Client: The target is a putative plasmid stabilisation system protein from Acetobacteraceae: MELIYEPAALRDLKGLPKADAKRIMEALRLVVDRYPQRQSFVTEMQGAPGYWRLRKGDWRAIYRQTGTTIEVIRIGKRGEIYE

My starting antibody Fv is: VH: EVQLVESGGGLVQPGGSLRLSCAASGFTFSKRLMNWVRQAPGKGLEWVGEIDSKPNSYTTHYAESVKGRFTISRDDSKNSLYLQMNSLKTEDTAVYYCARPLLVWSIKKNEWYTEMPWGQGTTVTVSS VL: DIVMTQTPLSLSVTPGQPASISCKSSQSLVLLGWITILNWVLQKPGQSPQRLIYEASKRFSGVPDRFSGSGSGTDFTLKISRVEAEDVGVYYCMQFLGLLTFGQGTKLEIK

The predicted pose of the binder on its target:
């Protein structure tokens, strides 16, 4: 299983407080490392099959899962992306 | 195997138009942010622009040197990236590449790595 | 935009001698203290760019071990321990932590 960061997600991470960005990346690695176990901090998005929202504190990551690949699309504050 | 193949280059007069294509295979094109990069004869690599995927509303960004003249588009059903070049100048003479850098965490290798496929390029010559 | 500055812009090296190329970025390329989003590519005469180094110091598959990369933060170095005739070309540093940008290139020639 692979975890891919899209360029937009990398730019989002660069703009986060360092501790929060680290927390998000670690949570995303856990999703990949523990696959196929669903983690409590992720939810599949309504109306977008295969798209997931990861939640950590005030921060959210949007990712897509296809087979053995998890692709991080965007990372942002609660209410700023798909709330 | 990831492959990117550019086409559509040619000779065009200043003020003319040309449309370049990049055919992608070996990965899920519809999910990827794609880039155009160019290289003028005897010069370095210059980023031209990018287009994001559908989940990010196909957002585009352009280098100032081409903004307003070039339009990047994509057709996810054909795994194709396009560059529409209008109002061409002699300065636009270059080899044009498509490129897709990504950061990847591999569980199998327990390491980070970069995927950075390049096409072979297509040549655009803008000349009287 | 993240500006990438290479020095020197041109090198002429006797075969078998070392070469060193510097790249400086206008912003840190280190993501969270873990990962450096800095690549080196080589463009041989008449060819498209080919991958050389990723994450500042890691060789892509098939890259000879005479190539090594180092550096942190904003200062990076590519070294060739013993230059061979096939190493001729233009070396670019590049990053994609932001919009994709490249150094100006360093042309390596054999004396």
């Amino acid at each position: 299983m692979e975890l891919i960061y899209e360029p937009a997600a990398l730019r989002d991470l660069k703009g986060l407080p360092k501790a929060d960005a680290k927390r998000i990346m670690e949570a995303l690695r856990l999703v990949v490392d523990r696959y196929p176990q669903r983690q409590s901090f992720v939810t599949e998005m309504q109306g977008a099959p295969g798209y997931w929202r990861l939640r950590k504190g005030d921060w959210r990551a949007i990712y897509r899962q296809t087979g053995t690949t998890i692709e991080v699309i965007r990372i942002g504050k609660r209410g700023e992306i798909y709330e | 195997e990831v492959q990117l193949v550019e086409s559509g280059g040619g000779l065009v007069q200043p003020g003319g138009s040309l449309r370049l294509s990049c055919a992608a295979s070996g990965f899920t094109f519809s999910k990827r942010l794609m880039n155009w990069v160019r290289q003028a004869p005897g010069k370095g690599l210059e980023w031209v622009g990018e287009i994001d995927s559908k989940p990010n509303s196909y957002t585009t960004h352009y280098a100032e040197s081409v903004k307003g003249r070039f339009t990047i588009s994509r057709d996810d059903s054909k795994n194709s990236l396009y560059l529409q070049m209008n109002s061409l100048k002699t300065e636009d003479t270059a080899v044009y590449y498509c490129a897709r850098p990504l950061l990847v965490w591999s569980i199998k290798k327990n390491e980070w790595y970069t995927e950075m496929p390049w096409g072979q390029g297509t040549t655009v010559t803008v000349s009287s | 935009d993240i500006v990438m500055t290479q020095t020197p812009l041109s090198l002429s090296v006797t075969p078998g001698q070392p070469a060193s190329i510097s790249c400086k970025s206008s912003q840190s390329l280190v993501l969270l203290g873990w990962i450096t989003i800095l690549n080196w590519v080589l463009q041989k005469p008449g060819q498209s760019p080919q991958r050389l180094i990723y994450e500042a110091s890691k060789r892509f598959s098939g890259v000879p071990d005479r190539f090594s990369g180092s550096g942190s933060g904003t200062d990076f170095t590519l070294k060739i321990s013993r230059v061979e005739a096939e190493d001729v070309g233009v070396y670019y540093c590049m990053q994609f932590l932001g919009l994709l940008t490249f150094g100006q290139g360093t042309k390596l020639e054999i004396k």

How does it sit?

Consultant: All structures and outcomes here are computed, not measured. Numbering is sequential along each chain.

Heavy-chain CDR-H3 pairs backbone to backbone with target strand residues Leu3 and Tyr5. Heavy-chain Arg32 forms salt bridges with target Glu6 and Glu71, and heavy-chain Glu50 with target Arg11. The light chain rests against the target's helices.

Client: What does light-chain p.Trp34Phe do?

Consultant: This CDR-L1 tryptophan lies against target Lys22 and Met25. No real change is expected, so the starting design remains the running best. Phenylalanine keeps only the Lys22 contact, suggesting the other is dispensable.

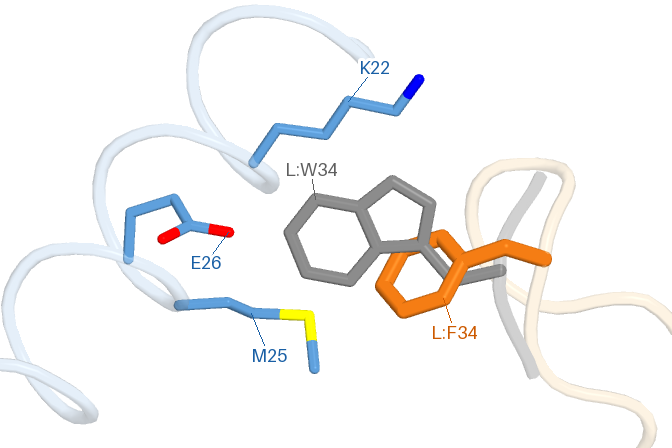
Light-chain p.Trp34Phe, with the old side chain gray, the new one orange, and target Lys22, Met25 and Glu26 blue. Here and below, any dashes link polar atoms that lie close in one sampled model; a bond that most other predictions lack is treated as absent in the text.

Client: And heavy-chain p.Asp52Leu?

Consultant: Asp52, in CDR-H2, only grazes target Ala8. The mutation is predicted to be neutral and is left out. Leucine makes equally little contact.

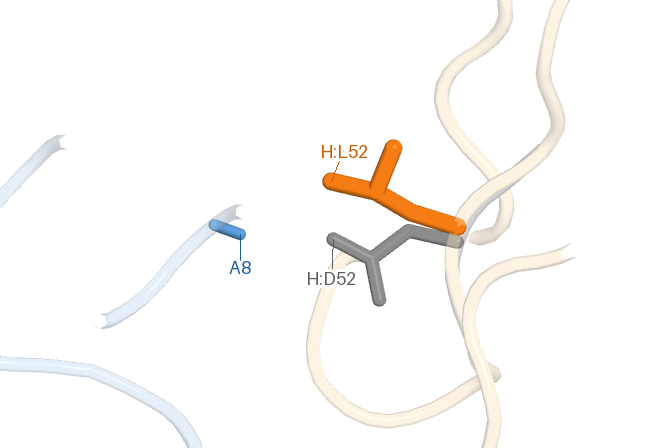
Heavy-chain p.Asp52Leu beside target Ala8.

Client: What about light-chain p.Phe96Asn?

Consultant: Phe96, in CDR-L3, rests on target Leu10. Replacing it is expected to hurt. The variant has no reliable modelled structure, but a small polar residue probably covers leucine poorly.

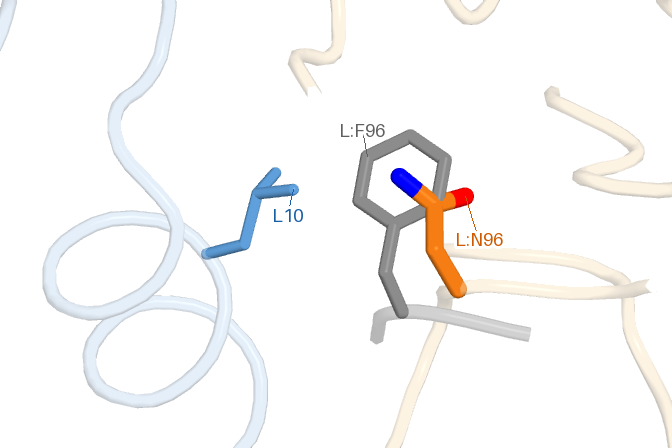
Light-chain p.Phe96Asn beside target Leu10.

Client: How does heavy-chain p.Trp105Leu fare?

Consultant: This CDR-H3 tryptophan makes the backbone hydrogen bond to target Leu3 and touches both Leu3 and Arg29. Leucine is predicted to stabilize the complex and joins the running best. It keeps those contacts, perhaps fitting more easily, while heavy-chain Glu115 no longer sits near the like-charged target Glu2.

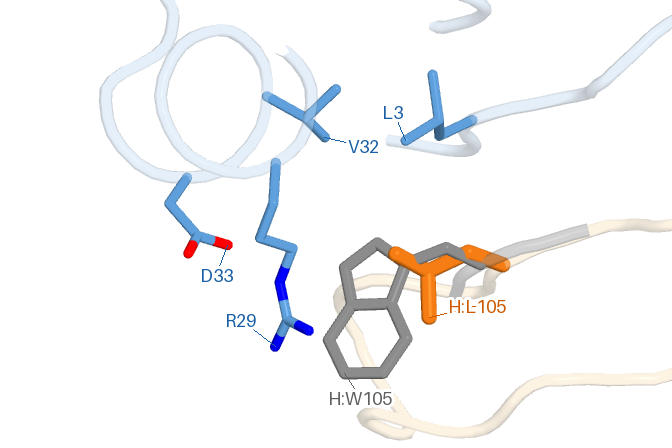
Heavy-chain p.Trp105Leu among target Leu3, Arg29, Val32 and Asp33.

Client: And heavy-chain p.Leu33Trp?

Consultant: Leu33, in CDR-H1, sits against target Pro7. Tryptophan is predicted to destabilize the complex, so leucine stays. The variant's placement is uncertain; the large ring may simply lack room.

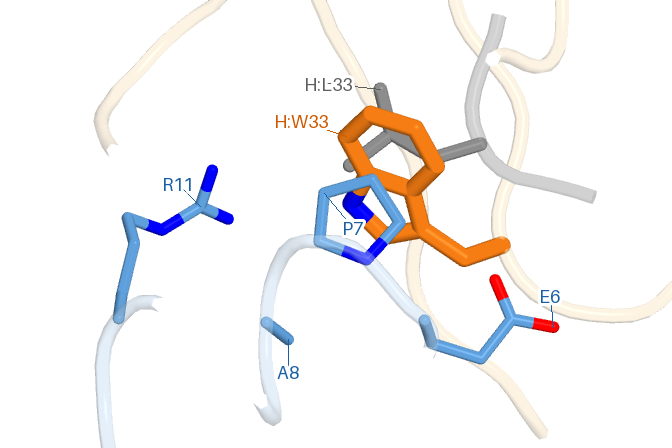
Heavy-chain p.Leu33Trp near target Glu6, Pro7, Ala8 and Arg11.

Client: What happens with heavy-chain p.Lys31Ser?

Consultant: Lys31, also in CDR-H1, forms a salt bridge with target Glu71 and a hydrogen bond with Thr66, and presses against the target's positive Arg64. Serine is expected to help and is carried forward. It hydrogen-bonds to Glu71 and still touches Arg64, while heavy-chain Thr28 and Ser30 gain hydrogen bonds to Thr66 and Arg64, respectively. Removing the repulsion probably lets the loop settle.

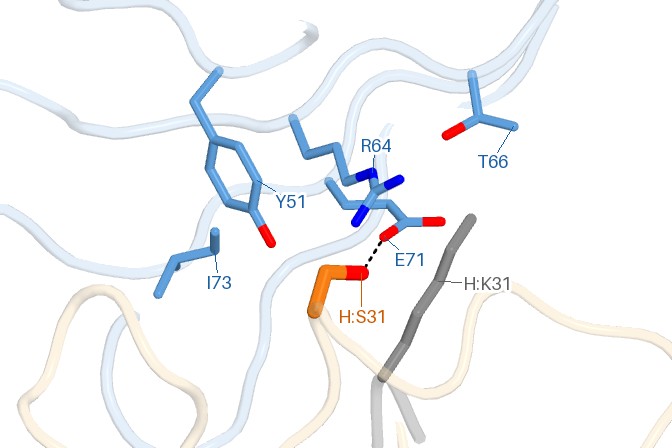
Heavy-chain p.Lys31Ser near target Arg64, Thr66 and Glu71.

Client: And heavy-chain p.Leu33Ser?

Consultant: Besides touching target Pro7, Leu33 hydrogen-bonds through its backbone to target Glu6. This mutation is expected to hurt. Serine adds another bond to Glu6 but loses Pro7, and light-chain Trp34 loses target Lys22. Taken with the tryptophan variant, this suggests a preference for a medium-sized hydrophobic residue.

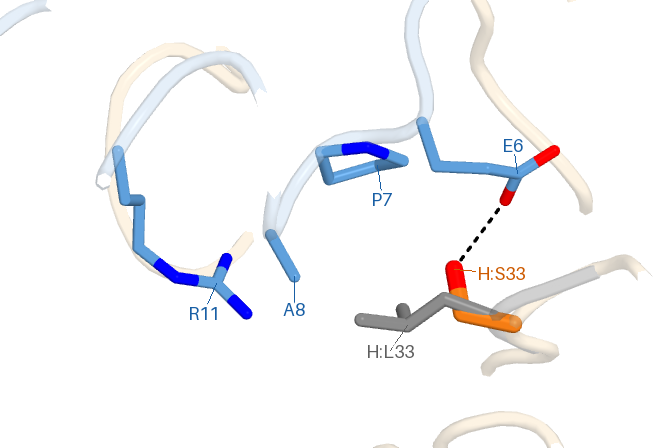
Heavy-chain p.Leu33Ser near target Glu6, Pro7, Ala8 and Arg11.

Client: What about heavy-chain p.Trp112Tyr?

Consultant: Trp112, in CDR-H3, lies against target Tyr5 and Met25. Predicted stability is about the same, so the running best keeps tryptophan. Tyrosine preserves both contacts, which may explain the tie, although a few contacts shift elsewhere.

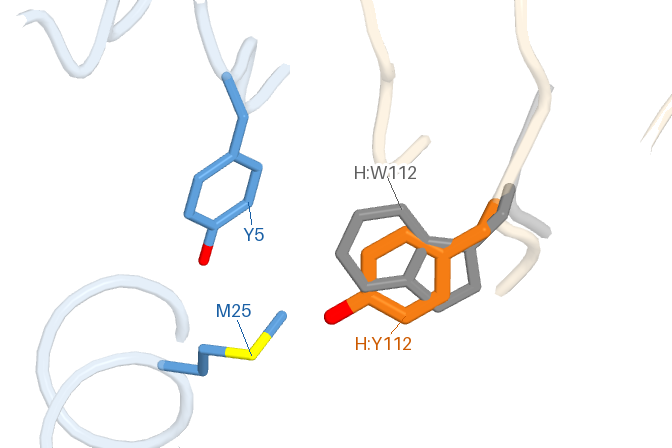
Heavy-chain p.Trp112Tyr beside target Tyr5 and Met25.

Client: And heavy-chain p.Asn110Phe?

Consultant: Asn110, in the same loop, hydrogen-bonds to target Arg29. The prediction is a less stable complex. Phenylalanine only brushes Arg29, and losing the polar partner is a likely cause.

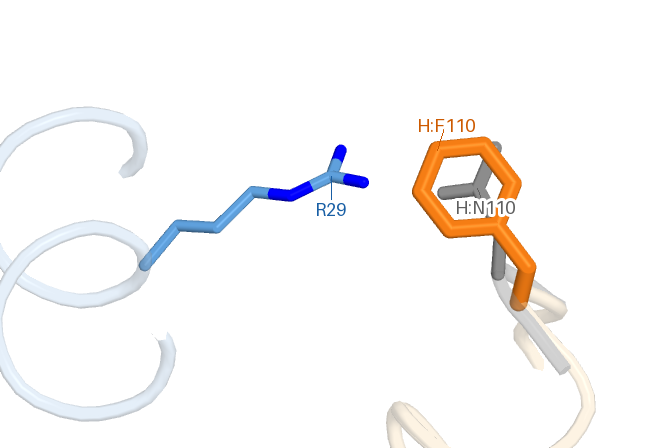
Heavy-chain p.Asn110Phe beside target Arg29.

Client: How about heavy-chain p.Asn56Trp?

Consultant: This CDR-H2 asparagine rests on target Arg74 and hydrogen-bonds to it. Tryptophan is expected to hurt. It touches target Ile73 and Arg74, but the hydrogen bond disappears, as does the one between heavy-chain Thr28 and target Thr66. Extra packing apparently fails to compensate.

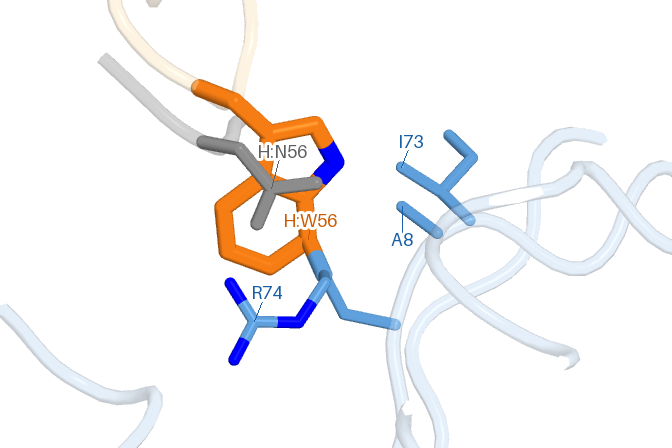
Heavy-chain p.Asn56Trp near target Ala8, Ile73 and Arg74.

Client: What does heavy-chain p.Glu50Val do?

Consultant: Glu50, in CDR-H2, makes the salt bridge to Arg11 on a target helix. Valine is predicted to destabilize the complex severely. No dependable structure emerges, but valine cannot pair with that charge, which probably explains the loss.

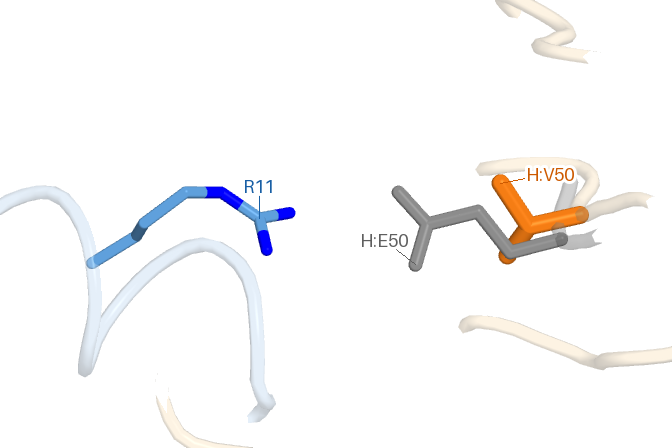
Heavy-chain p.Glu50Val beside target Arg11.

Client: And heavy-chain p.Leu105Tyr?

Consultant: Leu105 touches target Leu3 and Arg29 and holds the backbone bond to Leu3. Tyrosine is expected to help, giving a new running best. It retains these contacts and adds a hydrogen bond to Arg29. A ring smaller than tryptophan's, with a polar tip, seems to suit this partly hydrophobic, partly charged spot.

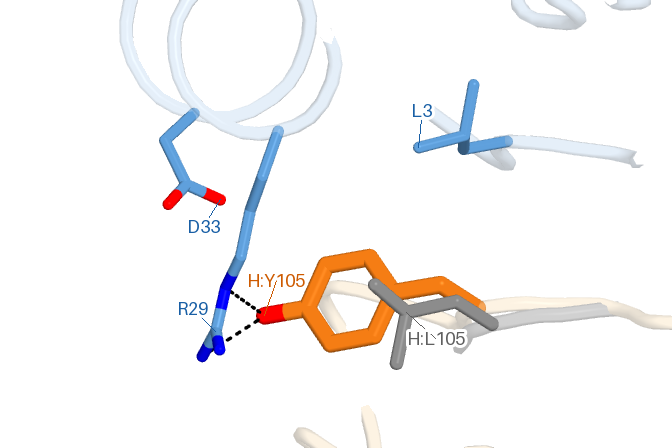
Heavy-chain p.Leu105Tyr among target Leu3, Arg29 and Asp33.

Client: What about heavy-chain p.Glu50Asp?

Consultant: Glu50 still pairs with target Arg11. Aspartate is expected to hurt badly, so glutamate stays. Despite its matching charge, aspartate makes no lasting target contact; being one carbon shorter, it probably cannot reach.

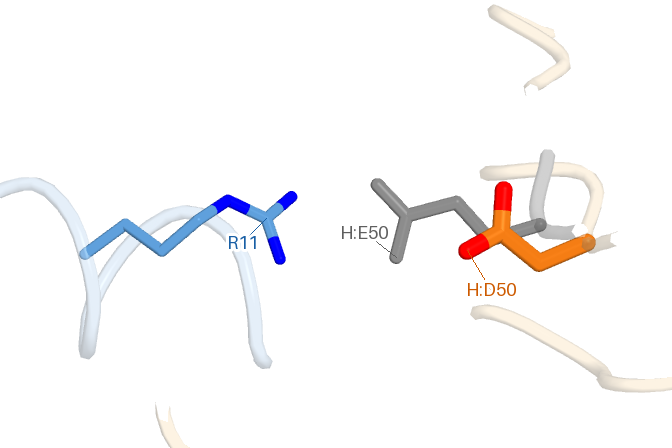
Heavy-chain p.Glu50Asp beside target Arg11.

Client: And heavy-chain p.Ser57Met?

Consultant: Ser57, in CDR-H2, has no consistent contact with the target. The mutation is expected neither to help nor to hurt, and is not kept. Methionine finds no partner either.

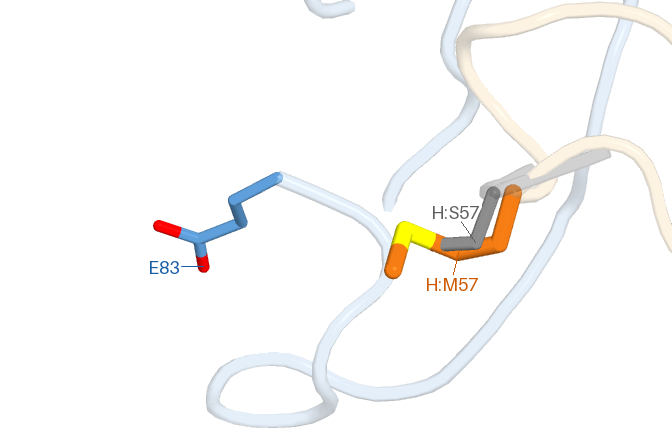
Heavy-chain p.Ser57Met with target Glu83.

Client: How does heavy-chain p.Trp112Phe fare?

Consultant: Trp112 still rests on target Tyr5 and Met25. Phenylalanine is predicted to destabilize the complex. It touches both residues too, so these contacts do not explain the result; it may bury less surface while offering no polar group in return.

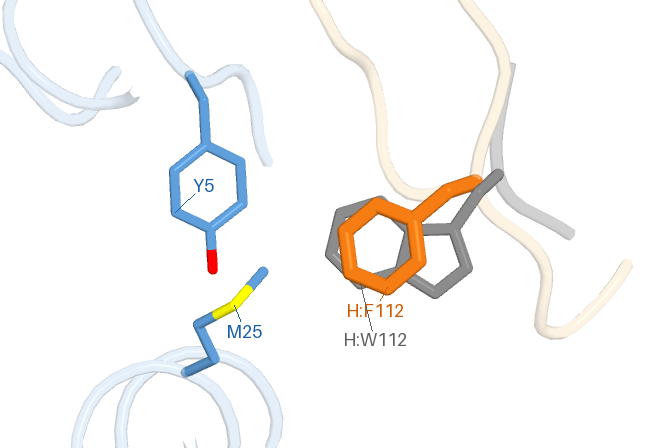
Heavy-chain p.Trp112Phe beside target Tyr5 and Met25.

Client: And heavy-chain p.Trp112Tyr on the current running best?

Consultant: Tryptophan's partners remain target Tyr5 and Met25, but heavy-chain residue 105 is now tyrosine. Here the mutation is predicted to stabilize the complex, and it is carried forward. Tyr112 keeps Met25, loses Tyr5 and hydrogen-bonds to target Arg29, while heavy-chain Tyr105 and Asn110 lose their bonds to that arginine. Tyr105 may help position Arg29, which would explain the different outcome with Leu105.

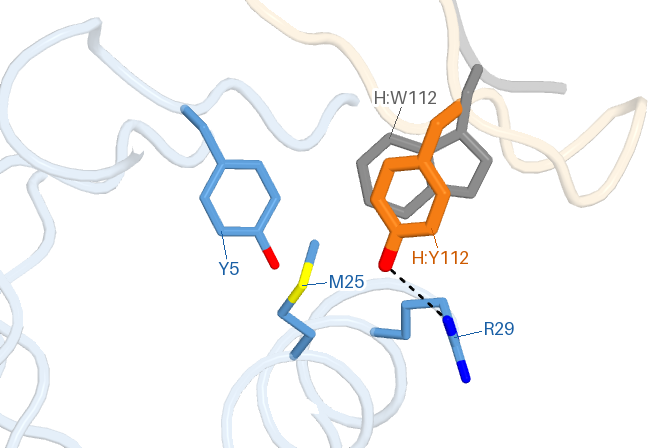
Heavy-chain p.Trp112Tyr among target Tyr5, Met25 and Arg29.

Client: What about heavy-chain p.Tyr112Ile?

Consultant: Tyr112 touches target Met25 and bonds to target Arg29. A large destabilization is predicted, so tyrosine stays. Isoleucine holds no persistent target contact, probably because its short, branched side chain lacks the ring's reach.

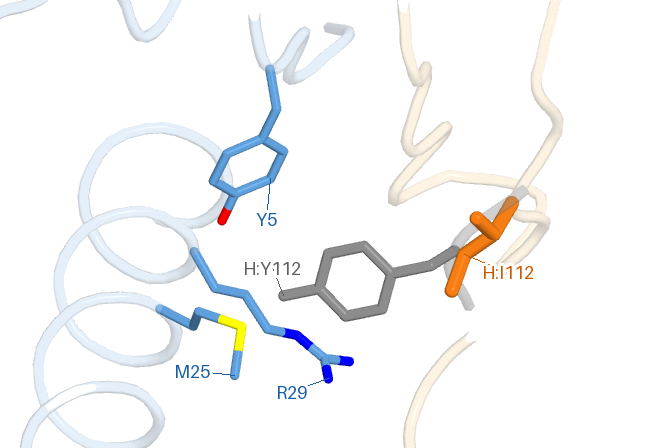
Heavy-chain p.Tyr112Ile among target Tyr5, Met25 and Arg29.

Client: And heavy-chain p.Arg32Ser?

Consultant: Arg32, in CDR-H1, touches target Ile4 and forms salt bridges with target Glu6 and Glu71. Serine is expected to help and enters the running best. It hardly contacts either glutamate, but heavy-chain Arg100 takes over both bridges. Heavy-chain Pro101 also gains target Pro7, while heavy-chain Val104 loses target Glu2 and Ile4. The smaller residue probably makes room for CDR-H3 to engage this acidic patch.

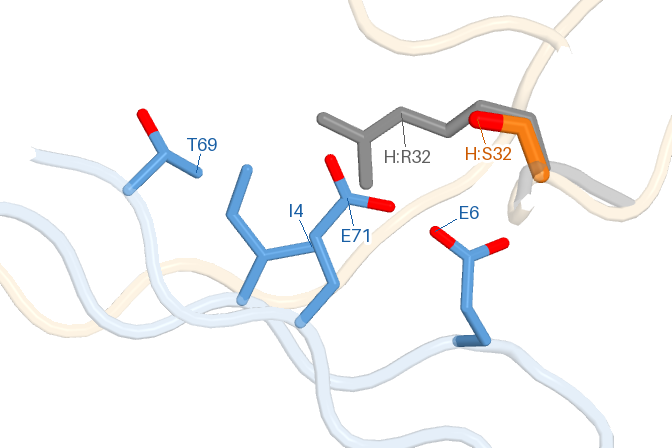
Heavy-chain p.Arg32Ser near target Ile4, Glu6, Thr69 and Glu71.

Client: Which variant is best overall?

Consultant: The one combining heavy-chain p.Lys31Ser, p.Arg32Ser, p.Trp105Tyr and p.Trp112Tyr, with the light chain unchanged. It is predicted to form a far more stable complex than the starting design, and its interface is modelled with confidence.

Its sequence is: VH: EVQLVESGGGLVQPGGSLRLSCAASGFTFSSSLMNWVRQAPGKGLEWVGEIDSKPNSYTTHYAESVKGRFTISRDDSKNSLYLQMNSLKTEDTAVYYCARPLLVYSIKKNEYYTEMPWGQGTTVTVSS VL: DIVMTQTPLSLSVTPGQPASISCKSSQSLVLLGWITILNWVLQKPGQSPQRLIYEASKRFSGVPDRFSGSGSGTDFTLKISRVEAEDVGVYYCMQFLGLLTFGQGTKLEIK

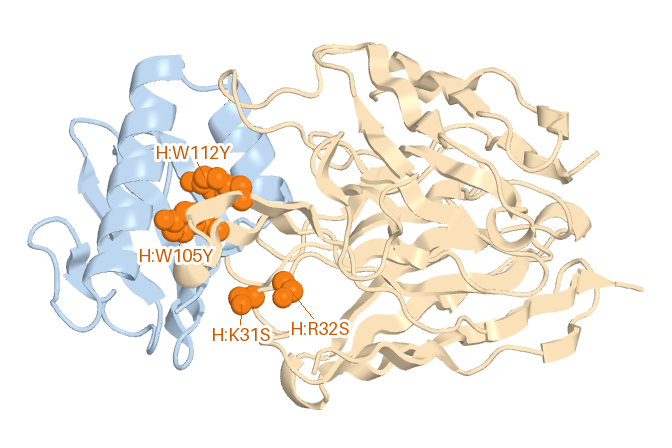
The whole final complex, with the target pale blue, the binder pale orange and side chains that differ from the start as orange spheres.

Client: So what does this target want from a binder?

Consultant: The predictions favor backbone pairing of heavy-chain Leu103 and Tyr105 with target Tyr5 and Leu3. Around that, they favor hydrophobic cover: heavy-chain Leu33 on target Pro7, and light-chain Phe96 on target Leu10. Near target Met25 and Arg29, tyrosines at heavy-chain 105 and 112 do best together.

For charge, they favor a glutamate at heavy-chain 50 reaching target Arg11, and heavy-chain Arg100 pairing with target Glu6 and Glu71, alongside small polar residues at heavy-chain 31 and 32.

They argue against a positive charge beside target Arg64. On the heavy chain, they also disfavor shortening Glu50, making residue 33 bulky or polar, removing the ring at 112, and trading the polar Asn56 or Asn110 for large aromatics.